# Fitting a nanobody to an acidic patch on a MarR family protein

Carboxylates are comfortable in water, and a binder that covers them must make up for the water it displaces. That is the problem posed by this site on a MarR family protein from Hyphomicrobiales, where aspartates and glutamates project from helices near a terminal tryptophan.

The target sequence is: MRLLHFMLKTDAWRDLSANARAGYIEIASRYSGRNNGSISYSVREMAEALHVSKQTAMRLLAELQEHGFIVQTKKGAFSVKTERHASEWRLTEYPCDKTGALASKDFTRW

The starting binder, a 116-residue nanobody, is: EVQLVESGGGLVQAGGSLGLSCSASGLDSPYYRFGWYRQAPGKQREFVARIGKRGFANYADTVKGRFTISRDNAKNTVYLQMNSLKPEDTAVYYCSSKRLLEDEYWGQGTLVTVSS

Modelled complex:
């Protein structure tokens, strides 16, 4: 996993809570080089990884989205059948592997 | 709809201090960032200061060390403390606010006049 030095110096990154930075690292650790735009990470997984409540994990994911680091590409779903699936994410620092779009780097416009 | 109302402008002597405030209403999220901009007569509006939800602040070089931006998230109010004022700080000061990738909201402005 690699973090862009220029991203770490942005106002957006510096306005993140410590737990939000850790949450970004959790999601980014699943980036394979070929799966941006379809990176699976749930609220439950975030809560477990960071040892926080599900409410806190939800706030961290919102914080990351509102500072422009991640975009939800697939909303997580709950079903009484087999249709349960985790949210999927795009890291804005990299091009989207699902659509071919260039890196949007929304955090630079925060 | 988001509305921003500045207050605290006025006439002040060079070397003096003045505090501005901006009250925001109609916010539908805690994630609005705030800024102060200023426009002197005949000049373009220029950036003064910006503050994020968690308090990280950034300043124009011309005001660094003299001006301090702060925010009170419970009151949805942002402040600009201006110290060591100079005549070149004379301008209409505007409060601004936005969420990521959305249109920016602006207040009506408050006049600050710094005299010798």
């Amino acid at each position: 996993m690699r973090l862009l030095h220029f991203m770490l110096k942005t106002d957006a990154w510096r306005d993140l809570s410590a737990n939000a930075r850790a949450g970004y690292i959790e999601i980014a650790s699943r980036y394979s080089g070929r799966n941006n735009g379809s990176i699976s990470y749930s609220v439950r997984e975030m809560a477990e990884a960071l040892h926080v409540s599900k409410q806190t994990a939800m706030r961290l994911l919102a914080e990351l989205q509102e500072h422009g680091f991640i975009v939800q590409t697939k909303k997580g779903a709950f079903s009484v059948k087999t249709e349960r699936h985790a949210s999927e994410w795009r890291l804005t620092e990299y091009p989207c592997d699902k659509t071919g779009a260039l890196a949007s780097k929304d955090f630079t416009r925060w | 709809e988001v509305q921003l109302v500045e207050s605290g402008g006025g006439l002040v002597q060079a070397g003096g201090s003045l505090g501005l405030s901006c009250s925001a209403s109609g916010l539908d999220s805690p994630y609005y960032r705030f800024g102060w901009y200023r426009q002197a007569p005949g000049k373009q509006r220029e950036f003064v200061a910006r503050i994020g939800k968690r308090g990280f602040a950034n300043y124009a070089d011309t005001v660094k060390g003299r001006f301090t931006i702060s925010r009170d998230n419970a009151k949805n109010t942002v402040y600009l403390q201006m110290n060591s004022l100079k005549p070149e700080d004379t301008a209409v000061y505007y409060c601004s606010s936005k969420r990521l990738l959305e249109d920016e909201y602006w207040g009506q402005g408050t006049l600050v006049t710094v005299s010798s």

Numbering is sequential along each chain and follows no antibody scheme. All structures and outcomes here are computed rather than measured, so each statement about binding is a prediction from a modeled interface.

All three binding loops take part. In CDR1, Y31 rests against target A62, E63 and E66. In CDR2, the backbone of residues 53 to 56 hydrogen-bonds to target D15, while R50 and N58 engage target D11. In CDR3, R99 pairs with target E66, and L100 touches target E66, D106 and W110. Each step mutates the running best, the most favorable design up to that point.

## CDR2 around target D15

Step 1 is K53->I. The lysine's only contact is a backbone hydrogen bond to target D15. With this mutation, the modeled complex seems more tightly bound, and I53 is carried forward. It keeps the backbone bond and packs against target H67. Binder R33 now meets target W110, and binder R54 meets target E63, while Y31 leaves target A62 and E63. A branched hydrocarbon probably suits the histidine ring better than a flexible, charged chain does.

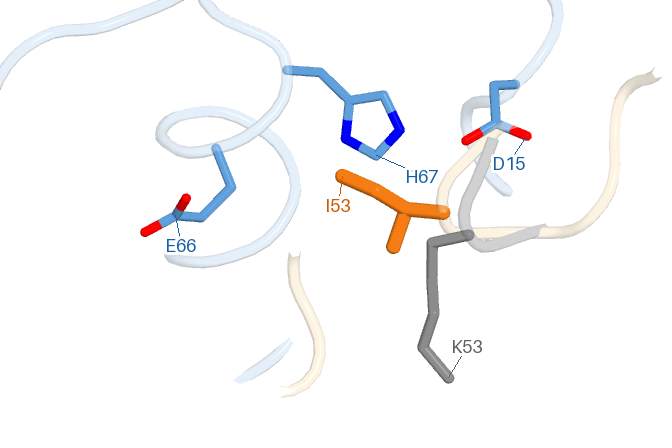
K53->I beside target D15, E66 and H67, with the old side chain gray, the new one orange and target residues blue. Only one of the repeated predictions is pictured each time, with dashes for its possible hydrogen bonds; the discussion ignores those that don't recur across predictions.

Step 2, F56->Q, replaces a ring lying against target D11, R14 and D15. The variant shows reduced predicted binding and is set aside. Glutamine keeps the R14 and D15 contacts but misses D11, and binder R33 loses its hydrogen bond to target W110. A broad ring likely covers this helix better than a slender amide.

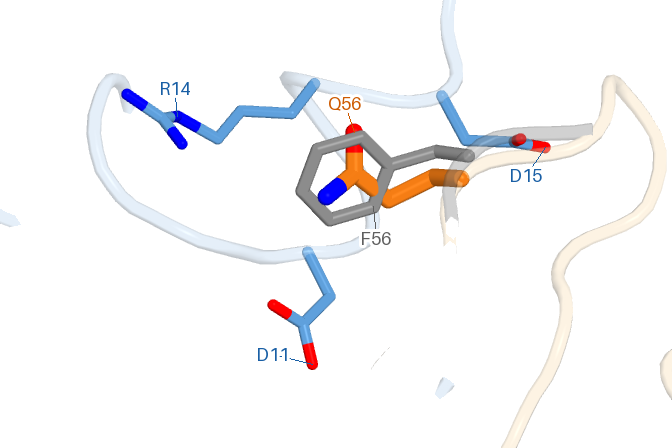
F56->Q with target D11, R14 and D15.

Step 3, I53->R, changes the residue packed against target H67. Predicted binding is worse than that of the running best, so isoleucine stays. Arginine retains the backbone bond to target D15 but loses H67 and forms no salt bridge. Even among acids, this position appears to value nonpolar packing over positive charge.

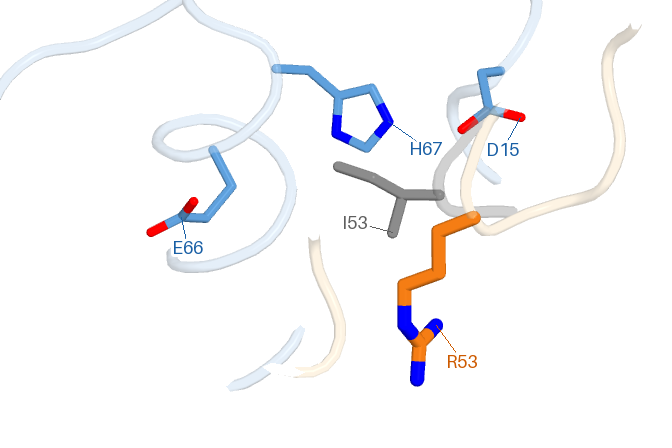
I53->R with target D15, E66 and H67.

## CDR3 beside target E66 and D106

Step 4 combines K98->W, L100->R and L101->Q. K98 grazes target R109, L100 sits against target E66, G68 and D106, and L101 also touches D106. The computed effect on binding is unfavorable, and none is kept. R100 forms a salt bridge with target E66, but W98 and Q101 only brush target W110 and R109, respectively. The ion pair may not repay the lost leucine packing, though the mutations cannot be judged separately.

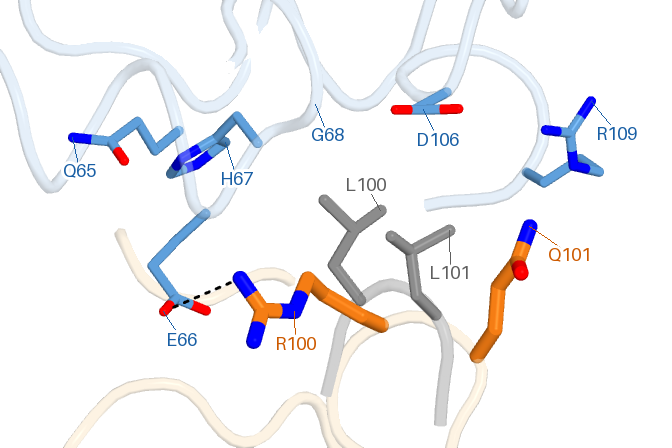
L100->R and L101->Q with target Q65, E66, H67, G68, D106 and R109.

## The loops along the target's helices

Step 5 brings together I53->H, R54->N and F56->R. I53 touches target H67, R54 runs along target D15, L16 and S17 and pairs with E63, and F56 covers target D11, R14 and D15. The combination is predicted to hurt binding and is dropped. The backbone bonds survive and N54 hydrogen-bonds to target E63, but H53 misses target H67, and R56 lies close to target R14. Lost packing and charge repulsion may both contribute.

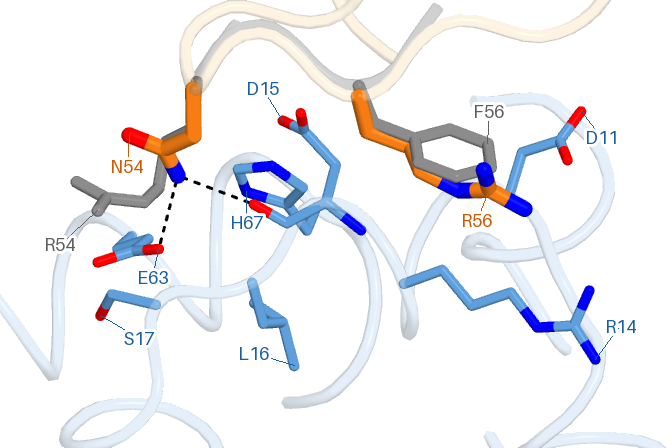
R54->N and F56->R with target D11, R14, D15, L16, S17, E63 and H67.

Step 6, Y31->K, replaces the ring resting on target E66. The modeled complex seems far more loosely bound, so tyrosine stays. Lysine finds no stable contact, and binder R99 loses its salt bridge to target E66. The ring may help organize this edge of the interface.

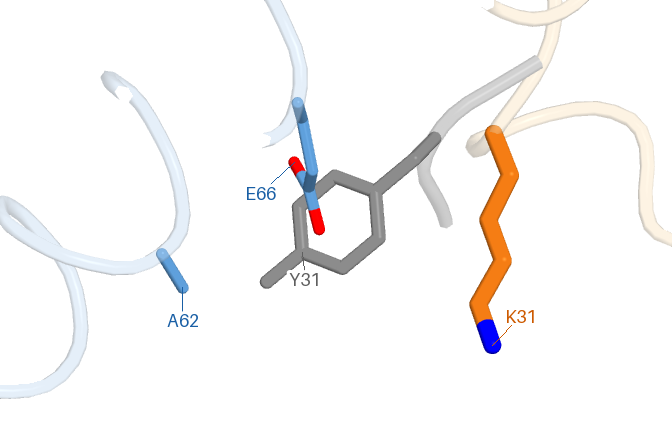
Y31->K with target A62 and E66.

Step 7, R54->E, reverses the charge of a residue that pairs with target E63 and lies along D15, L16 and S17. The variant shows essentially unchanged predicted binding and is not adopted. Glutamate keeps the backbone bond and packs against target D15 and E63, despite the like charge on E63. The salt bridge thus seems dispensable, as does binder R33's hydrogen bond to target W110, which also disappears.

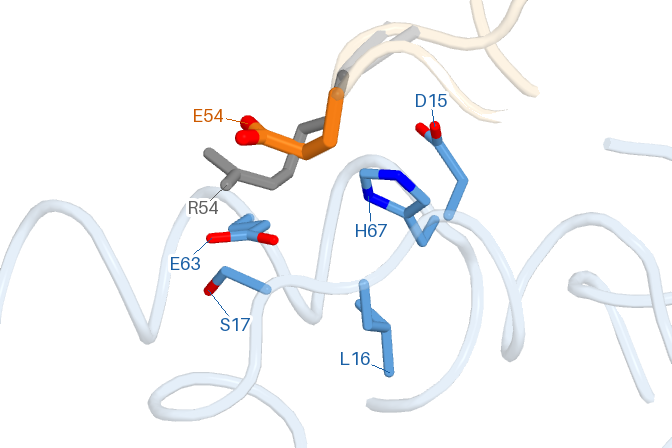
R54->E with target D15, L16, S17, E63 and H67.

Step 8, L100->V, shortens the side chain touching target E66, G68 and D106. Predicted binding is on par with that of the running best, which keeps leucine. Valine holds E66 and D106 but not G68, while binder K98 gains a hydrogen bond to the backbone of target R109. A smaller hydrocarbon apparently serves here too.

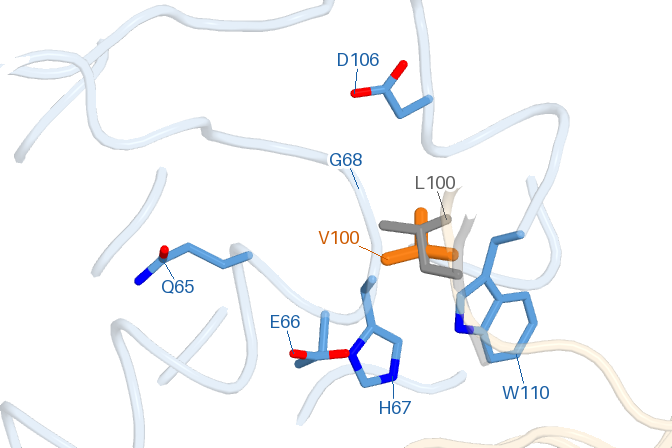
L100->V with target Q65, E66, H67, G68, D106 and W110.

Step 9, Y31->M, exchanges the ring on target E66 for a flexible, nonpolar chain. The computed effect on binding is strongly unfavorable, and tyrosine remains. Methionine still touches E66, and the hydrogen bond lost between binder R33 and target W110 seems expendable in step 7. The contacts therefore do not explain so large a drop, although tyrosine's shape or hydroxyl may matter.

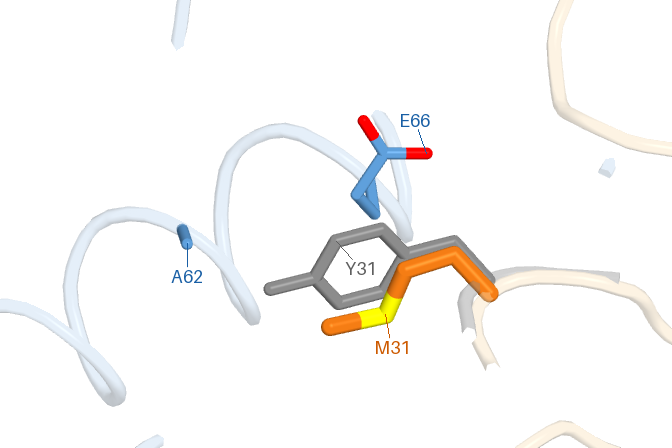
Y31->M with target A62 and E66.

Step 10 joins R50->P, G52->L and I53->V. R50 forms a salt bridge with target D11, G52 skims target D15 and W110, and I53 touches target H67. Together they are predicted to hurt binding badly and are discarded. The model cannot place this binder reliably, so its contacts are unknown. Proline removes a charge and could distort the strand, but any of these mutations may be responsible.

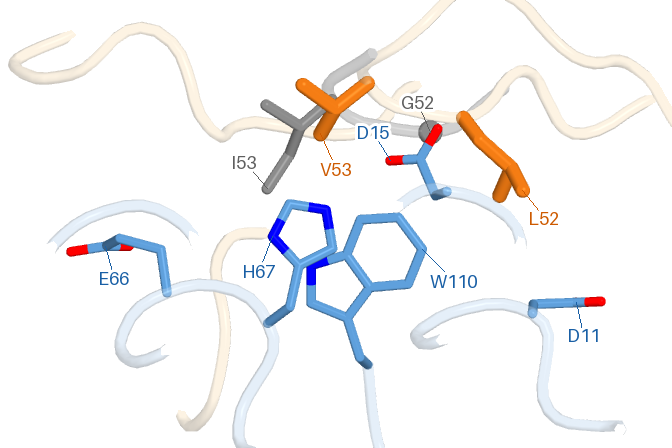
I53->V and G52->L with target D11, D15, E66, H67 and W110.

Step 11 combines Y31->K, R54->E and R99->A. Y31 and R99 both engage target E66, while R54 pairs with target E63. The modeled complex seems far more loosely bound, and the running best stands. No dependable arrangement emerges. Given steps 6 and 7, Y31->K could account for the loss, leaving the role of R99 unresolved.

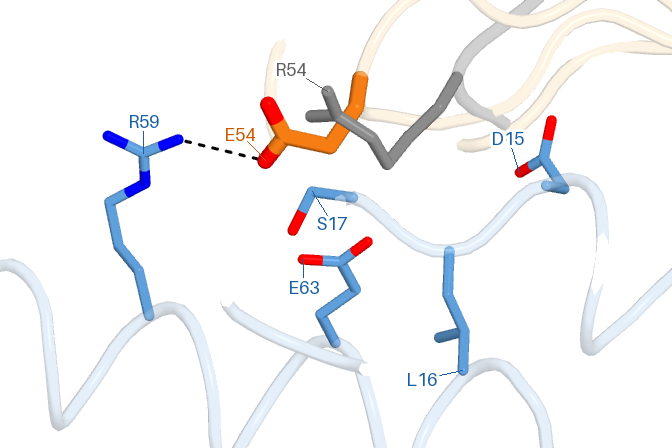
R54->E with target D15, L16, S17, R59 and E63.

Step 12 makes G52->A, I53->V and L100->I. G52 lightly touches target D15 and W110, I53 meets target H67, and L100 meets target E66, G68 and D106. The variant shows greatly reduced predicted binding and is set aside. Its placement is too uncertain for contacts to explain why. I53->V also appears in step 10, but both steps alter G52 as well, so neither position can be singled out.

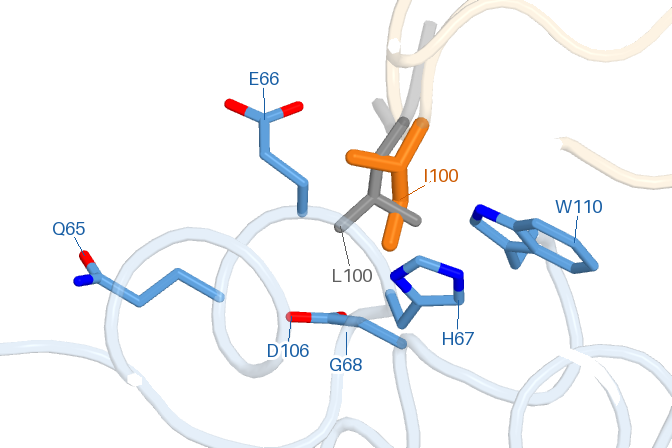
L100->I with target Q65, E66, H67, G68, D106 and W110.

Step 13 combines G52->M, R54->K and F56->Y. G52 scarcely reaches target D15 and W110, R54 spans target D15, L16, S17 and E63, and F56 covers target D11, R14 and D15. Predicted binding is better than that of the running best, and all three are carried forward.

M52 packs against target D11, A12, D15 and W110. K54 lies against target D15, E63 and H67, and Y56 keeps the ring's contacts while adding a hydrogen bond to target R14. Binder K98 engages target R109 and W110, though L100 leaves target E66. Filling the space beside glycine plausibly helps, as may the new hydroxyl, but no mutation is tested alone.

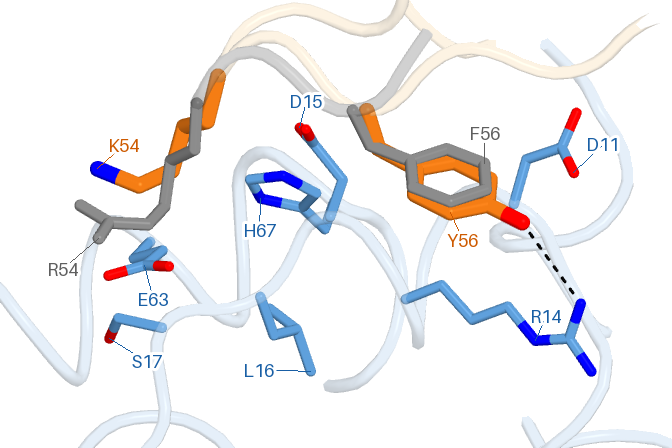
R54->K and F56->Y with target D11, R14, D15, L16, S17, E63 and H67.

## CDR3 at the target's tail

Step 14 is L101->H. The leucine touches target D106 and R109, and its backbone hydrogen-bonds to that of R109. The computed effect on binding is about neutral, and leucine stays. Histidine retains only D106, binder K98 loses its bond to target R109, and binder L100 leaves target G68. This edge appears to tolerate some rearrangement.

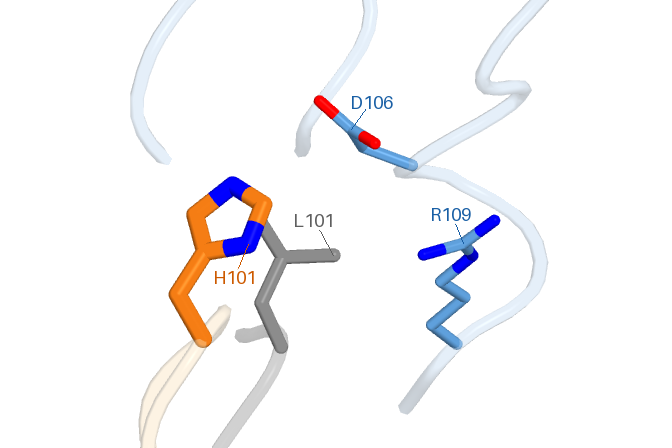
L101->H with target D106 and R109.

## From target E66 across to D11

Step 15 groups Y31->F, G55->N and N58->D. Y31 now hydrogen-bonds to target E66 as well as resting on it, the G55 backbone bonds to target D15, and N58 bonds to target D11. The set is predicted to hurt binding severely and is dropped. There is no trustworthy structure to read, but each mutation has a possible cost. Phenylalanine lacks the hydroxyl, asparagine may strain a glycine turn, and aspartate could repel target D11.

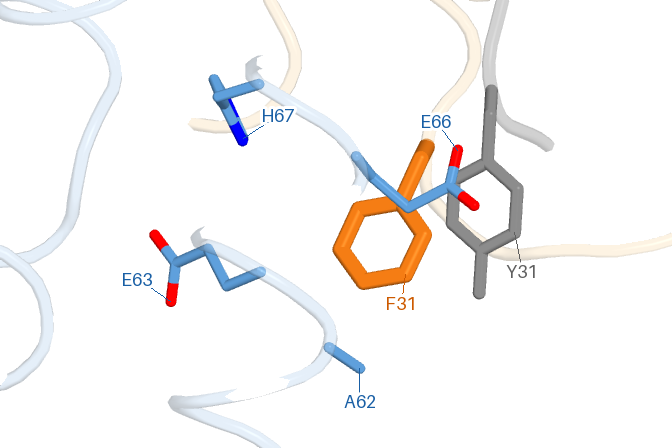
Y31->F with target A62, E63, E66 and H67.

Step 16, K54->N, shortens the chain lying against target D15, E63 and H67. The modeled complex seems far more loosely bound, so lysine stays. The binder cannot be positioned with confidence. Arginine, glutamate and lysine are all accommodated here, suggesting that length matters more than charge. Asparagine does make contacts in the less favorable variant of step 5, so its cost may depend on its neighbors.

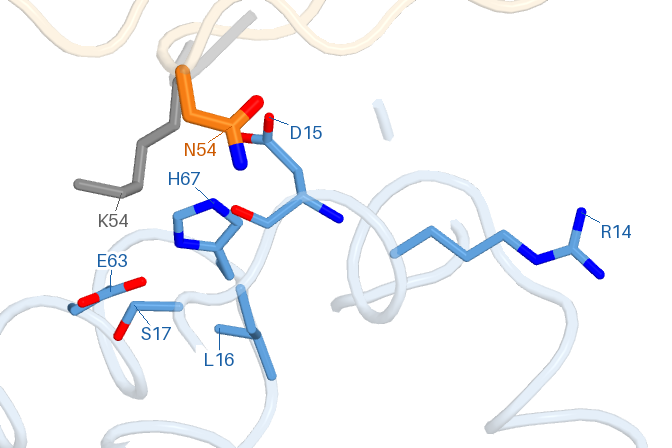
K54->N, with the variant laid onto the earlier design's pose, near target R14, D15, L16, S17, E63 and H67.

Step 17 combines R33->Y, Y56->R and L101->S. R33 touches target W110, Y56 covers target D11, R14 and D15, and L101 meets target D106 and R109. The variant shows sharply reduced predicted binding and is discarded. The binder shifts: R56 pairs with target D11, Y33 meets target R109, and S101 contacts target V71 and D106. Binder R50 loses its salt bridge and approaches the like charge of target R109, while M52 leaves target D11 and A12. The new contacts apparently cannot replace those displaced.

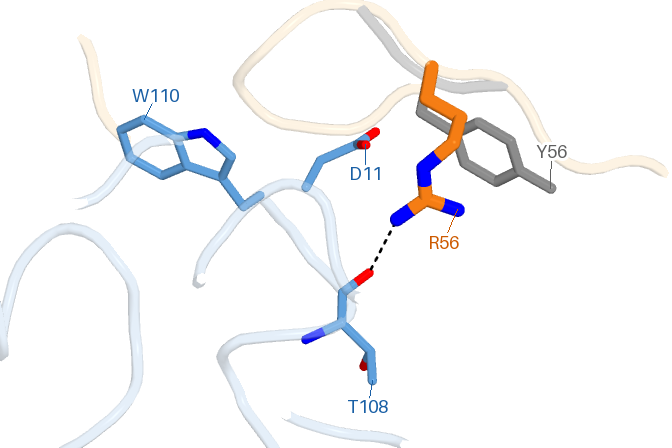
Y56->R, with the old binder laid onto the new pose, near target D11, T108 and W110.

Step 18, N58->S, changes a residue that both hydrogen-bonds to target D11 and presses against it. Predicted binding is better than that of the running best, and serine is kept. It preserves the hydrogen bond without the packing. A smaller donor may fit more easily, though the contacts alone do not explain the gain.

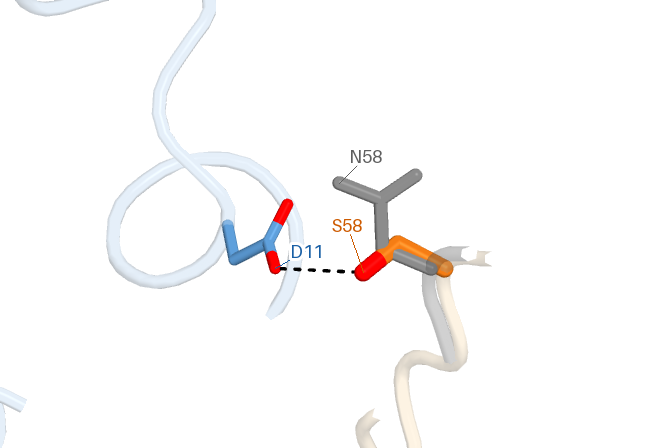
N58->S with target D11.

## The whole interface

The overall best design carries G52->M, K53->I, R54->K, F56->Y and N58->S, all in CDR2. Its predicted binding is far better than that of the starting design, and its interface is modeled with confidence.

Its sequence is: EVQLVESGGGLVQAGGSLGLSCSASGLDSPYYRFGWYRQAPGKQREFVARIMIKGYASYADTVKGRFTISRDNAKNTVYLQMNSLKPEDTAVYYCSSKRLLEDEYWGQGTLVTVSS

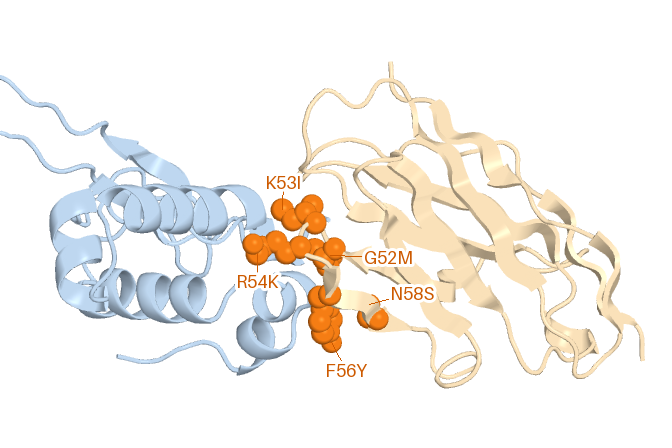
The final complex, with the target pale blue, the binder pale orange and side chains that differ from the start as orange spheres.

The predictions favor a CDR2 whose backbone holds target D15 while its side chains cover the surrounding surface. That means isoleucine at binder position 53 against target H67, a long side chain at 54, and an aromatic ring at 56 over target D11, R14 and D15. A small hydrogen-bond donor at 58 joins R50 in engaging target D11. Methionine suits 52, although the evidence comes only from a combination. Outside CDR2, the predictions favor tyrosine at 31 against target E66 and leucine or valine at 100, while 101 accepts histidine as well as leucine.

They disfavor replacing Y31, shortening 54 to asparagine and removing the ring at 56. They also disfavor trading a well-packed side chain for a positive charge simply because the target is acidic. This surface appears to prefer close packing around well-placed hydrogen bonds.